Target, the DoxX protein from Cutibacterium: MSLFKFVARAAAAAPMVKGGLNAAQNANQLTGIIEEFIDSLPQQVKSQLSDVEPALLAKINGCTMVAASAAMVLGIKPRTAATILALQLVPTTLAGHPFWNYEGDARAQQIDEFVRNVGYAGGLLAIATAAKKSKKK

Starting binder, a nanobody (VHH): QGQLVESGGGLVQPGGSLRLSCADAGSLFGYHLVAWYRQAPGKERELVARILRNGKIKYADFVKGRFTISRDNAKSTLYLQMNSLKPEDTAMYYCARLQPDGTPYGYYWGQGTRVTVSA

Structure prediction before any mutation:
């Protein structure tokens, strides 16, 4: 593994490490946004999550982000790790940046954050596909 | 931007009342999840009351009808009316605004205002 690959993966992981640590350490402060997100889900999904404490969901999400980030940077199943991180951005972006609920300047701000996360997920998927082409000759 | 300034704290006798205010100078206040939290020395910060982005209000169990959270969107101000105060309510009270900031979410906190309930 080249030094440049390690540094690039570390840079790509940085927002997920920061956010994952925040969710793991401050889970009780995220319960409101998690409750709003769960309330917006289809009934069959909502019913499966209704018995789980919102703070536990935040903690599991945060710990997964940190663990998958470390695995991706260290080259431990990096395709799987990058895919997990990209998939986690879906609920994170929908819960955090629901631009369709806003108007005016607030909507424009939420669209910017939403689009930024889409690009980030794309970058993580690009890492996942590049790792797939590892050779053994 | 996203500066939060709390005011209205002070010393009050048990059974007394205080009204806390939180001014938000830099955001579209009515579109954010807003909350009051408190932290007593040696304890972790705990929710007092919040207004969700959909307008729903939640109070912590210990409030038991004594506090009322409200907001004035025209003045970008969050309020906490605290009645029937008890010594157990002594804490630093923080205004909070949840605004997702990159990936994942971030909170914006005020500096806090001190509430002391003592004879």
């Amino acid at each position: 593994m080249s030094l440049f690959k390690f540094v690039a993966r570390a840079a790509a992981a940085a927002p997920m490490v920061k956010g994952g640590l925040n969710a793991a350490q401050n889970a009780n402060q995220l319960t409101g946004i998690i409750e709003e997100f769960i309330d917006s889900l289809p009934q069959q999904v909502k019913s499966q999550l209704s018995d789980v404490e919102p703070a536990l969901l935040a903690k599991i999400n945060g710990c997964t982000m940190v663990a998958a980030s470390a695995a991706m940077v260290l080259g431990i199943k990096p395709r799987t790790a990058a895919t997990i991180l990209a998939l986690q951005l879906v609920p994170t972006t929908l819960a955090g940046h629901p631009f369709w609920n806003y108007e005016g300047d607030a909507r424009a701000q939420q669209i910017d954050e939403f689009v930024r996360n889409v690009g980030y997920a794309g970058g993580l998927l690009a890492i996942a596909t590049a790792a797939k082409k590892s050779k053994k000759k | 931007q996203g500066q939060l300034v709390e005011s209205g704290g002070g010393l009050v006798q048990p059974g007394g009342s205080l009204r806390l205010s939180c001014a938000d100078a830099g955001s579209l206040f009515g579109y954010h999840l807003v909350a009051w939290y408190r932290q007593a020395p040696g304890k972790e910060r705990e929710l007092v009351a919040r207004i969700l982005r959909n307008g729903k209000i939640k109070y912590a169990d210990f409030v038991k009808g004594r506090f009322t959270i409200s907001r004035d969107n025209a003045k970008s101000t969050l309020y906490l009316q605290m009645n029937s105060l008890k010594p157990e309510d002594t804490a630093m009270y923080y205004c909070a605004r949840l605004q997702p900031d990159g990936t994942p979410y971030g909170y914006y906190w005020g500096q806090g205002t001190r509430v002391t309930v003592s004879a």

The site is mostly helical. It takes in target residues from Pro15 to Asn22, Gln29 to Asp39 and Leu89 to Tyr120, along with Met65, and includes loop residues such as His97 and Tyr102. Numbering runs sequentially along each chain and follows no antibody scheme.

None of these binders has been made or assayed, so every structure and outcome is a prediction. Each variant is built on the best design so far, called the template, and compared with it.

## Variant 1: Q99H

Q: What does Q99H, glutamine to histidine in the binder's CDR3, do?

A: It underperforms in silico, and Gln99 stays. The glutamine only grazes target Gln109, and the histidine variant cannot be placed reliably, so the contacts do not explain the result.

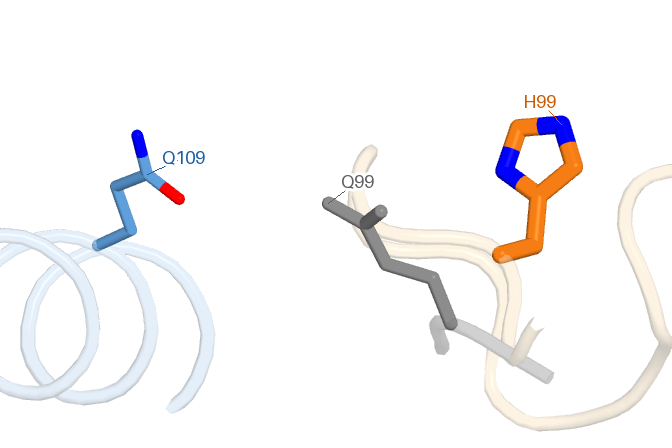
Q99H beside target Gln109, with the old side chain gray, the new one orange and the target's residues blue. Dashes in these pictures mark polar contacts in a single prediction; the text goes by what most predictions agree on, which may be fewer bonds.

## Variant 2: P100L

Q: How does P100L fare at the next CDR3 position?

A: It is predicted to stabilize the complex and joins the template. Proline rests against target Gly96 and His97. Leucine keeps the Gly96 contact and makes a backbone hydrogen bond to His97, while binder Thr103 gains contact with target Pro15. Releasing proline's ring may let the loop settle while keeping a nonpolar side chain here.

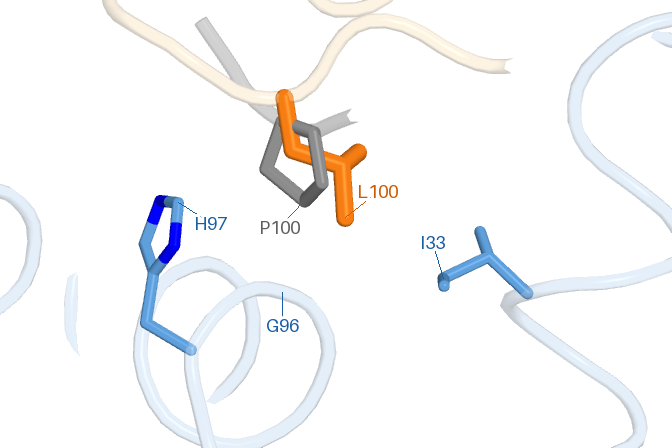
P100L with target Ile33, Gly96 and His97.

## Variant 3: R53N

Q: What follows when R53N puts a short, neutral amide in CDR2?

A: The variant underperforms badly in silico, so Arg53 remains. Arginine forms a salt bridge with target Glu36 and hydrogen bonds to the backbone of target Ala95 and Gly96. Asparagine probably lacks the reach and charge to link these helices, although it yields no dependable pose to inspect.

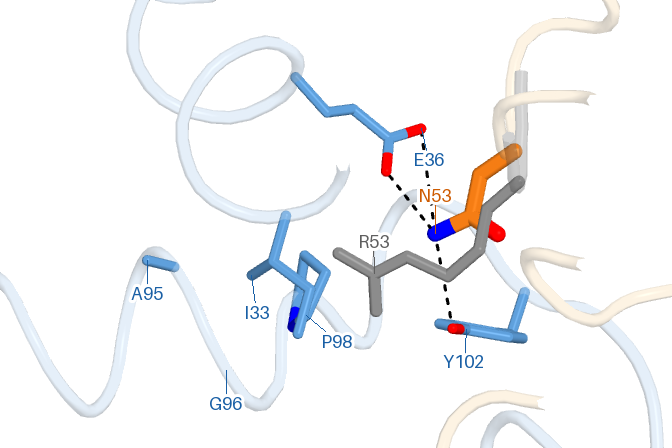
R53N with target Ile33, Glu36, Ala95, Gly96, Pro98 and Tyr102.

## Variant 4: P104Y

Q: P104Y brings an aromatic ring into CDR3. What is the effect?

A: This variant outperforms the template in silico and replaces it. Proline touches target Lys18, Gly19 and Asn22, and tyrosine retains Lys18 and Asn22. The backbone hydrogen bond to target His97 passes from binder Leu100 to Gly102, and binder Arg53 gains a hydrogen bond to target Tyr102. The benefit may come from the broader ring or from these wider adjustments.

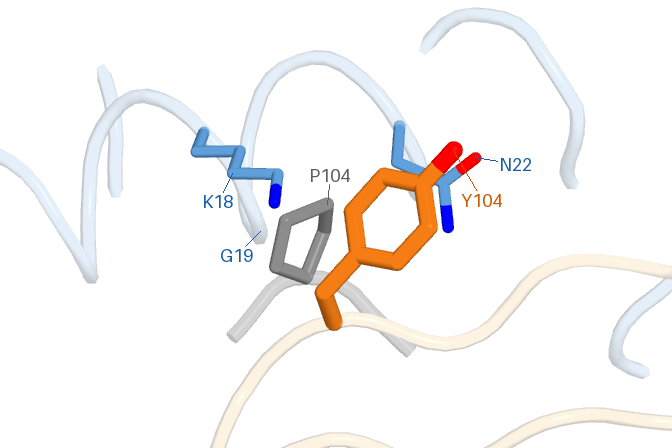
P104Y with target Lys18, Gly19 and Asn22.

## Variant 5: Y107N

Q: What happens when Y107N trades a CDR3 ring for an amide?

A: The change is predicted to stabilize the complex and is carried forward. Tyrosine leans on target Gln29, whereas asparagine hydrogen bonds to it. Two amides can pair donor with acceptor, which plausibly offsets the lost hydrogen bond between binder Arg50 and target Thr31.

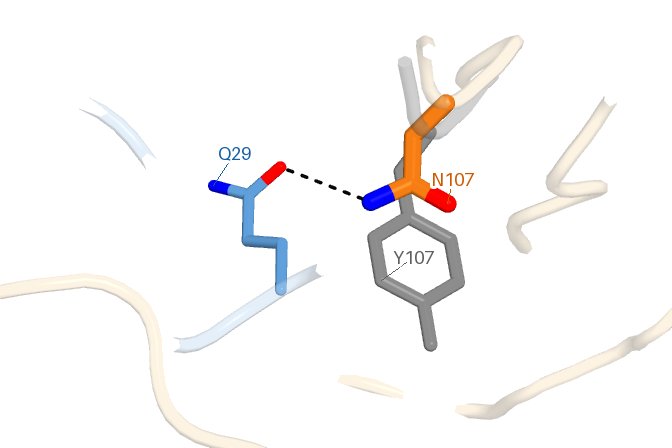
Y107N with target Gln29.

## Variant 6: L52N

Q: How does L52N, a polar substitution in CDR2, compare?

A: It is predicted to destabilize the complex, and Leu52 is kept. Leucine covers target Gly32 and Glu36. Asparagine hydrogen bonds to Glu36 but leaves Gly32, and binder Arg53 loses hydrogen bonds to target Glu36 and Ala95. Nonpolar cover over the glycine seems worth more than the new polar contact.

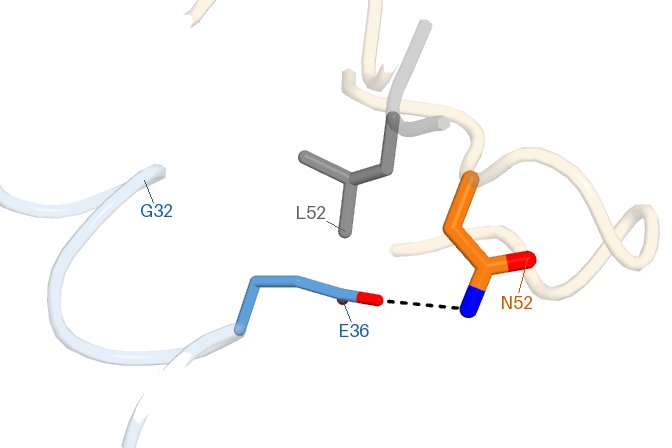
L52N with target Gly32 and Glu36.

## Variant 7: L33I/N107Y

Q: L33I/N107Y alters CDR1 and restores the CDR3 tyrosine. What results?

A: The pair outperforms in silico and becomes the template. Binder Leu33 touches target Gly32 and Ile33, while the new isoleucine touches only the latter. Binder Tyr107 again leans on target Gln29 in place of the hydrogen bond, and binder Arg50 regains target Thr31.

This design differs from the lower-ranked variant 4 only by L33I, so isoleucine helps when Tyr107 is present, perhaps because its branching fits the helix better.

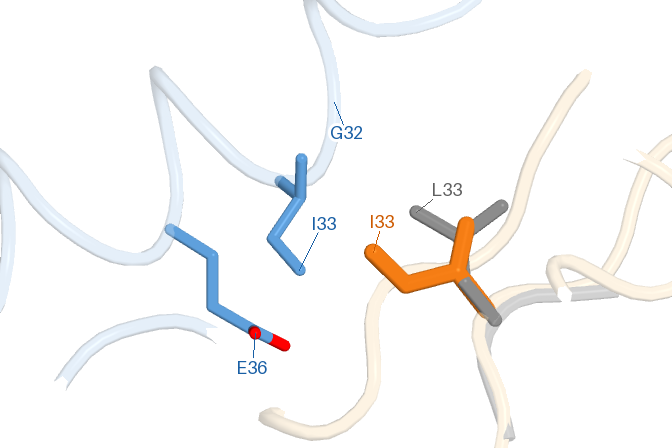
L33I with target Gly32, Ile33 and Glu36.

## Variant 8: F29I

Q: What does F29I, aromatic to aliphatic in CDR1, do?

A: It is predicted to stabilize the complex, and the template takes it up. Neither side chain has a lasting target contact. Nearby, however, binder Tyr31 gains target Asn101, binder His32 hydrogen bonds to target Tyr102, and binder Ile33 reaches target Gly32. CDR2 gives up hydrogen bonds to target Gly96 and Glu36. The benefit is probably indirect, through the way CDR1 sits.

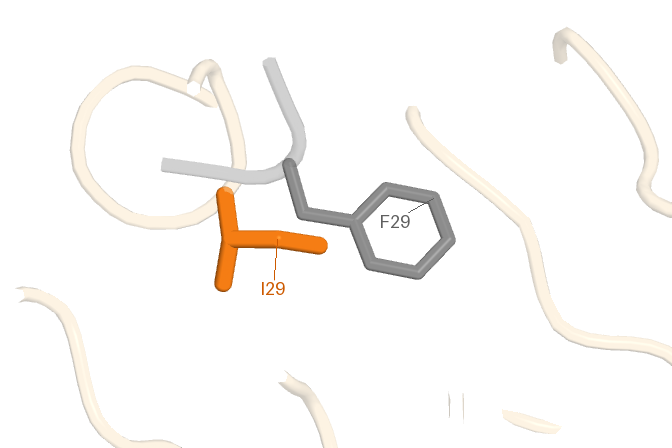
F29I, with no target residue close enough to be drawn.

## Variant 9: L100S

Q: L100S places a small hydroxyl side chain in CDR3. How does it fare?

A: Serine underperforms in silico and is dropped. In the current template, Leu100 spans target Thr92, Gly96 and His97, but serine reaches only Gly96. The contacts CDR1 has just gained also disappear. Serine appears too small to fill this patch.

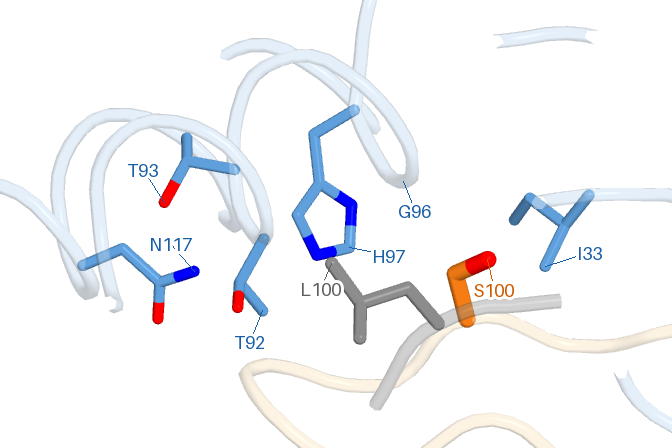
L100S with target residues including Thr92, Gly96 and His97.

## Variant 10: G102E

Q: What is the effect of G102E, which adds an acid to CDR3?

A: It is predicted to destabilize the complex strongly, so the glycine stays. Binder Gly102 makes a backbone hydrogen bond to target Asn117, whereas glutamate brings a negative charge close to target Glu113. Repulsion is a likely cause, and losing glycine's backbone freedom may add to it.

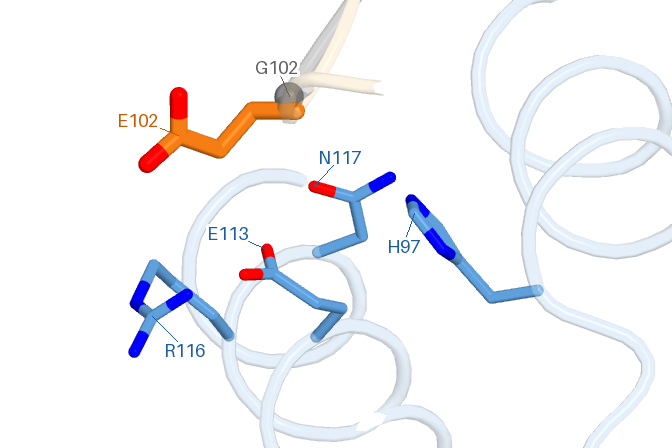
G102E with target His97, Glu113, Arg116 and Asn117.

## Variant 11: I33P/T103V

Q: How does I33P/T103V, changing CDR1 and CDR3 together, compare?

A: It underperforms by a wide margin in silico, and neither change is kept. Binder Ile33 contacts target Gly32, Ile33 and Glu36, of which proline retains only Ile33. Valine keeps binder Thr103's contacts with target Pro15 and Met16 and swaps target Tyr120 for Met65, but has no hydroxyl to bond to the Pro15 backbone. This variant alone cannot apportion the loss.

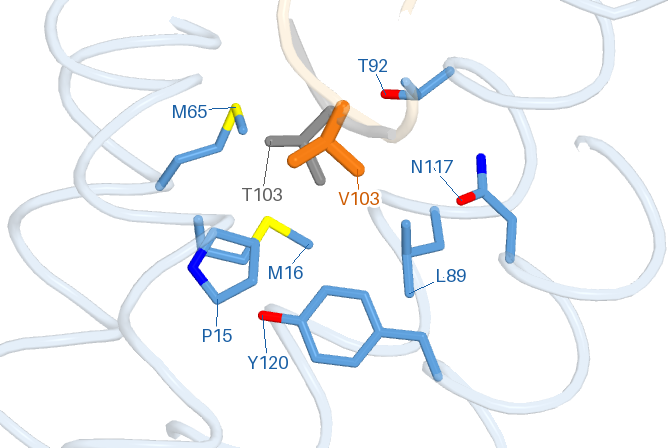
T103V with target residues including Pro15, Met16, Met65 and Tyr120.

## Variant 12: L100Y

Q: What happens when L100Y enlarges this CDR3 side chain?

A: Tyrosine is predicted to destabilize the complex, leaving Leu100 in place. The ring meets target Ile33 and gives up leucine's contacts with target Thr92, Gly96 and His97. Taken with proline and serine, this suggests that the patch suits a medium-sized, flexible, nonpolar residue.

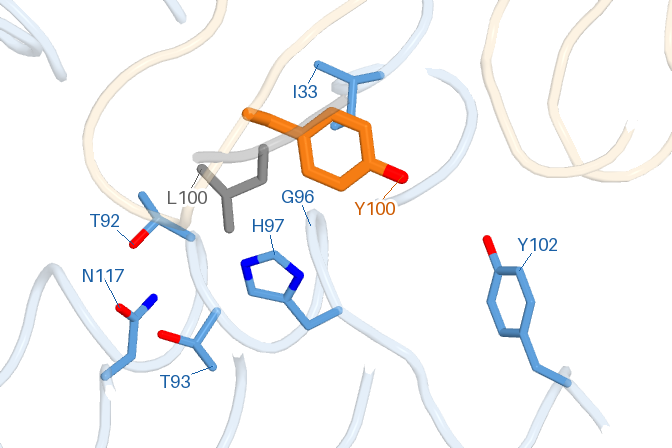
L100Y with target residues including Ile33, Thr92, Gly96 and His97.

## Variant 13: I33P

Q: What does I33P do in CDR1 by itself?

A: In silico it underperforms severely, and the template is unchanged. Proline again holds target Ile33 but loses Gly32 and Glu36. Its compact ring and missing backbone NH may both reduce coverage and distort the binder. This change suffices for a large loss, so the effect of T103V remains unknown.

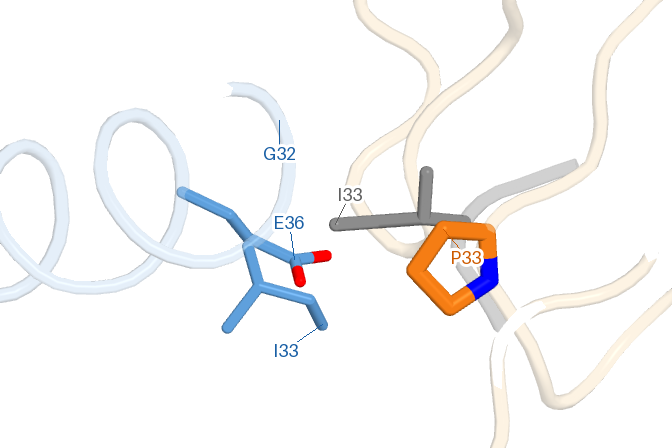
I33P with target Gly32, Ile33 and Glu36.

## Variant 14: R53H

Q: R53H puts an imidazole in CDR2. What results?

A: The change is predicted to destabilize the complex greatly and is discarded. Histidine still touches and hydrogen bonds to target Glu36, but lacks arginine's salt bridge and its bond to the backbone of target Ala95. Being shorter and mostly neutral, it seems able to engage only one of the two helices.

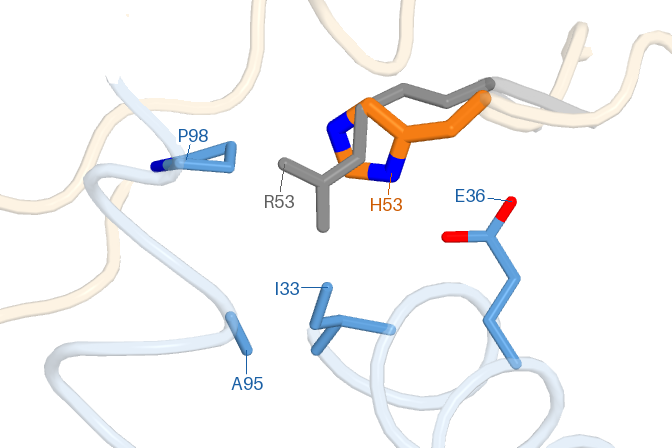
R53H with target Ile33, Glu36, Ala95 and Pro98.

## Variant 15: L100I/Y105R

Q: How does the CDR3 pair L100I/Y105R fare?

A: It performs about level with the template in silico and is not adopted. Isoleucine keeps target Gly96 and His97 and exchanges Thr92 for Ile33. Arginine preserves binder Tyr105's backbone hydrogen bond to target Asn22 and its contacts with target Leu30 and Ile33. It bonds to target Asn61 in place of the Thr92 and Gly96 backbone. Both changes may be tolerated, or their effects may cancel.

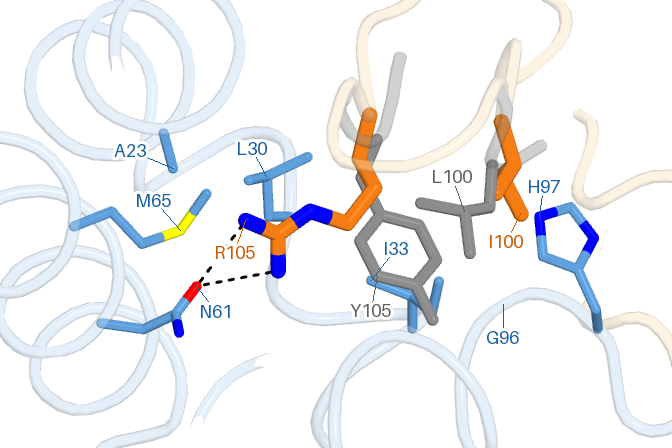
L100I/Y105R with target residues including Leu30, Ile33, Asn61, Gly96 and His97.

## Variant 16: R53F

Q: What follows when R53F sets a nonpolar ring in CDR2?

A: Phenylalanine underperforms heavily in silico, and Arg53 stays. The ring lies against target Pro98 and Tyr102, abandoning arginine's interactions with target Glu36 and Ala95. As with asparagine and histidine, the likely deficit is a positive charge on a long side chain.

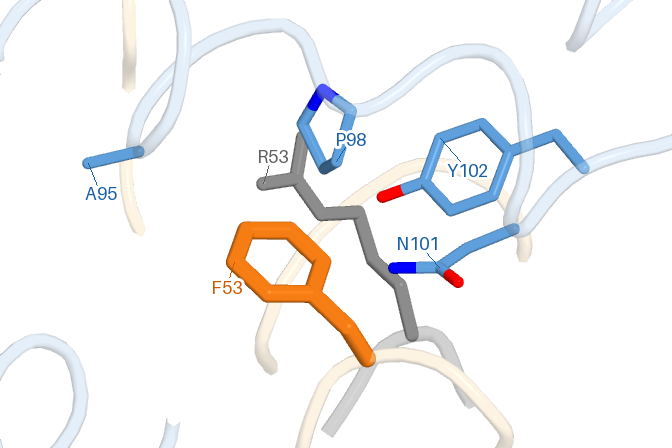
R53F, with the old binder laid onto the new pose, and target Ala95, Pro98, Asn101 and Tyr102.

## The best design

Variant 8 is the best overall and far outperforms the starting binder in silico. It carries F29I/L33I/P100L/P104Y, with position 107 back at its original tyrosine.

Final sequence: QGQLVESGGGLVQPGGSLRLSCADAGSLIGYHIVAWYRQAPGKERELVARILRNGKIKYADFVKGRFTISRDNAKSTLYLQMNSLKPEDTAMYYCARLQLDGTYYGYYWGQGTRVTVSA

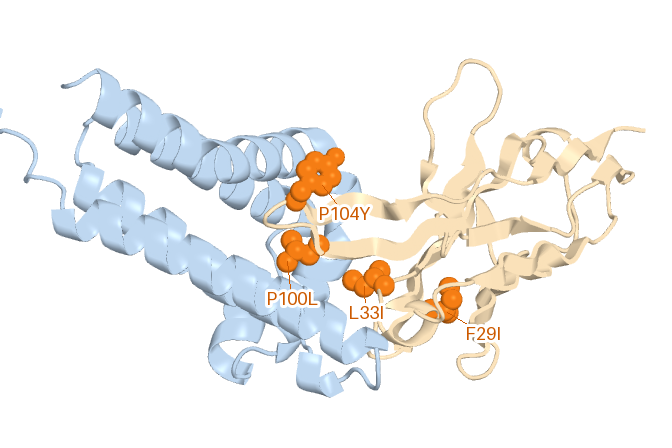
The whole final complex, with the target pale blue, the binder pale orange and side chains that differ from the start as orange spheres.

## What this target wants

In CDR2, the predictions favor positive side chains facing the target's acidic helix. Binder Arg50, Arg53 and Lys56 pair with target Glu35, Glu36 and Asp39, respectively. Of these, only Arg53 is varied, and every replacement tried fares far worse. Beside them, aliphatic binder Ile33 and Leu52 cover the surface around target Gly32, while binder Ile29 seems to help CDR1 indirectly.

In CDR3, they favor leucine at 100 against target Thr92, Gly96 and His97, and tyrosine at 104 along target Lys18, Gly19 and Asn22. Binder Thr103 and Tyr105 hydrogen bond to the target's backbone, though neither is changed alone. Position 107 can meet target Gln29 with either a ring or an amide.

The predictions disfavor proline at binder position 33, asparagine at 52, serine or tyrosine at 100, and glutamate in place of Gly102 near target Glu113. They also prefer the replacements to the original prolines at 100 and 104.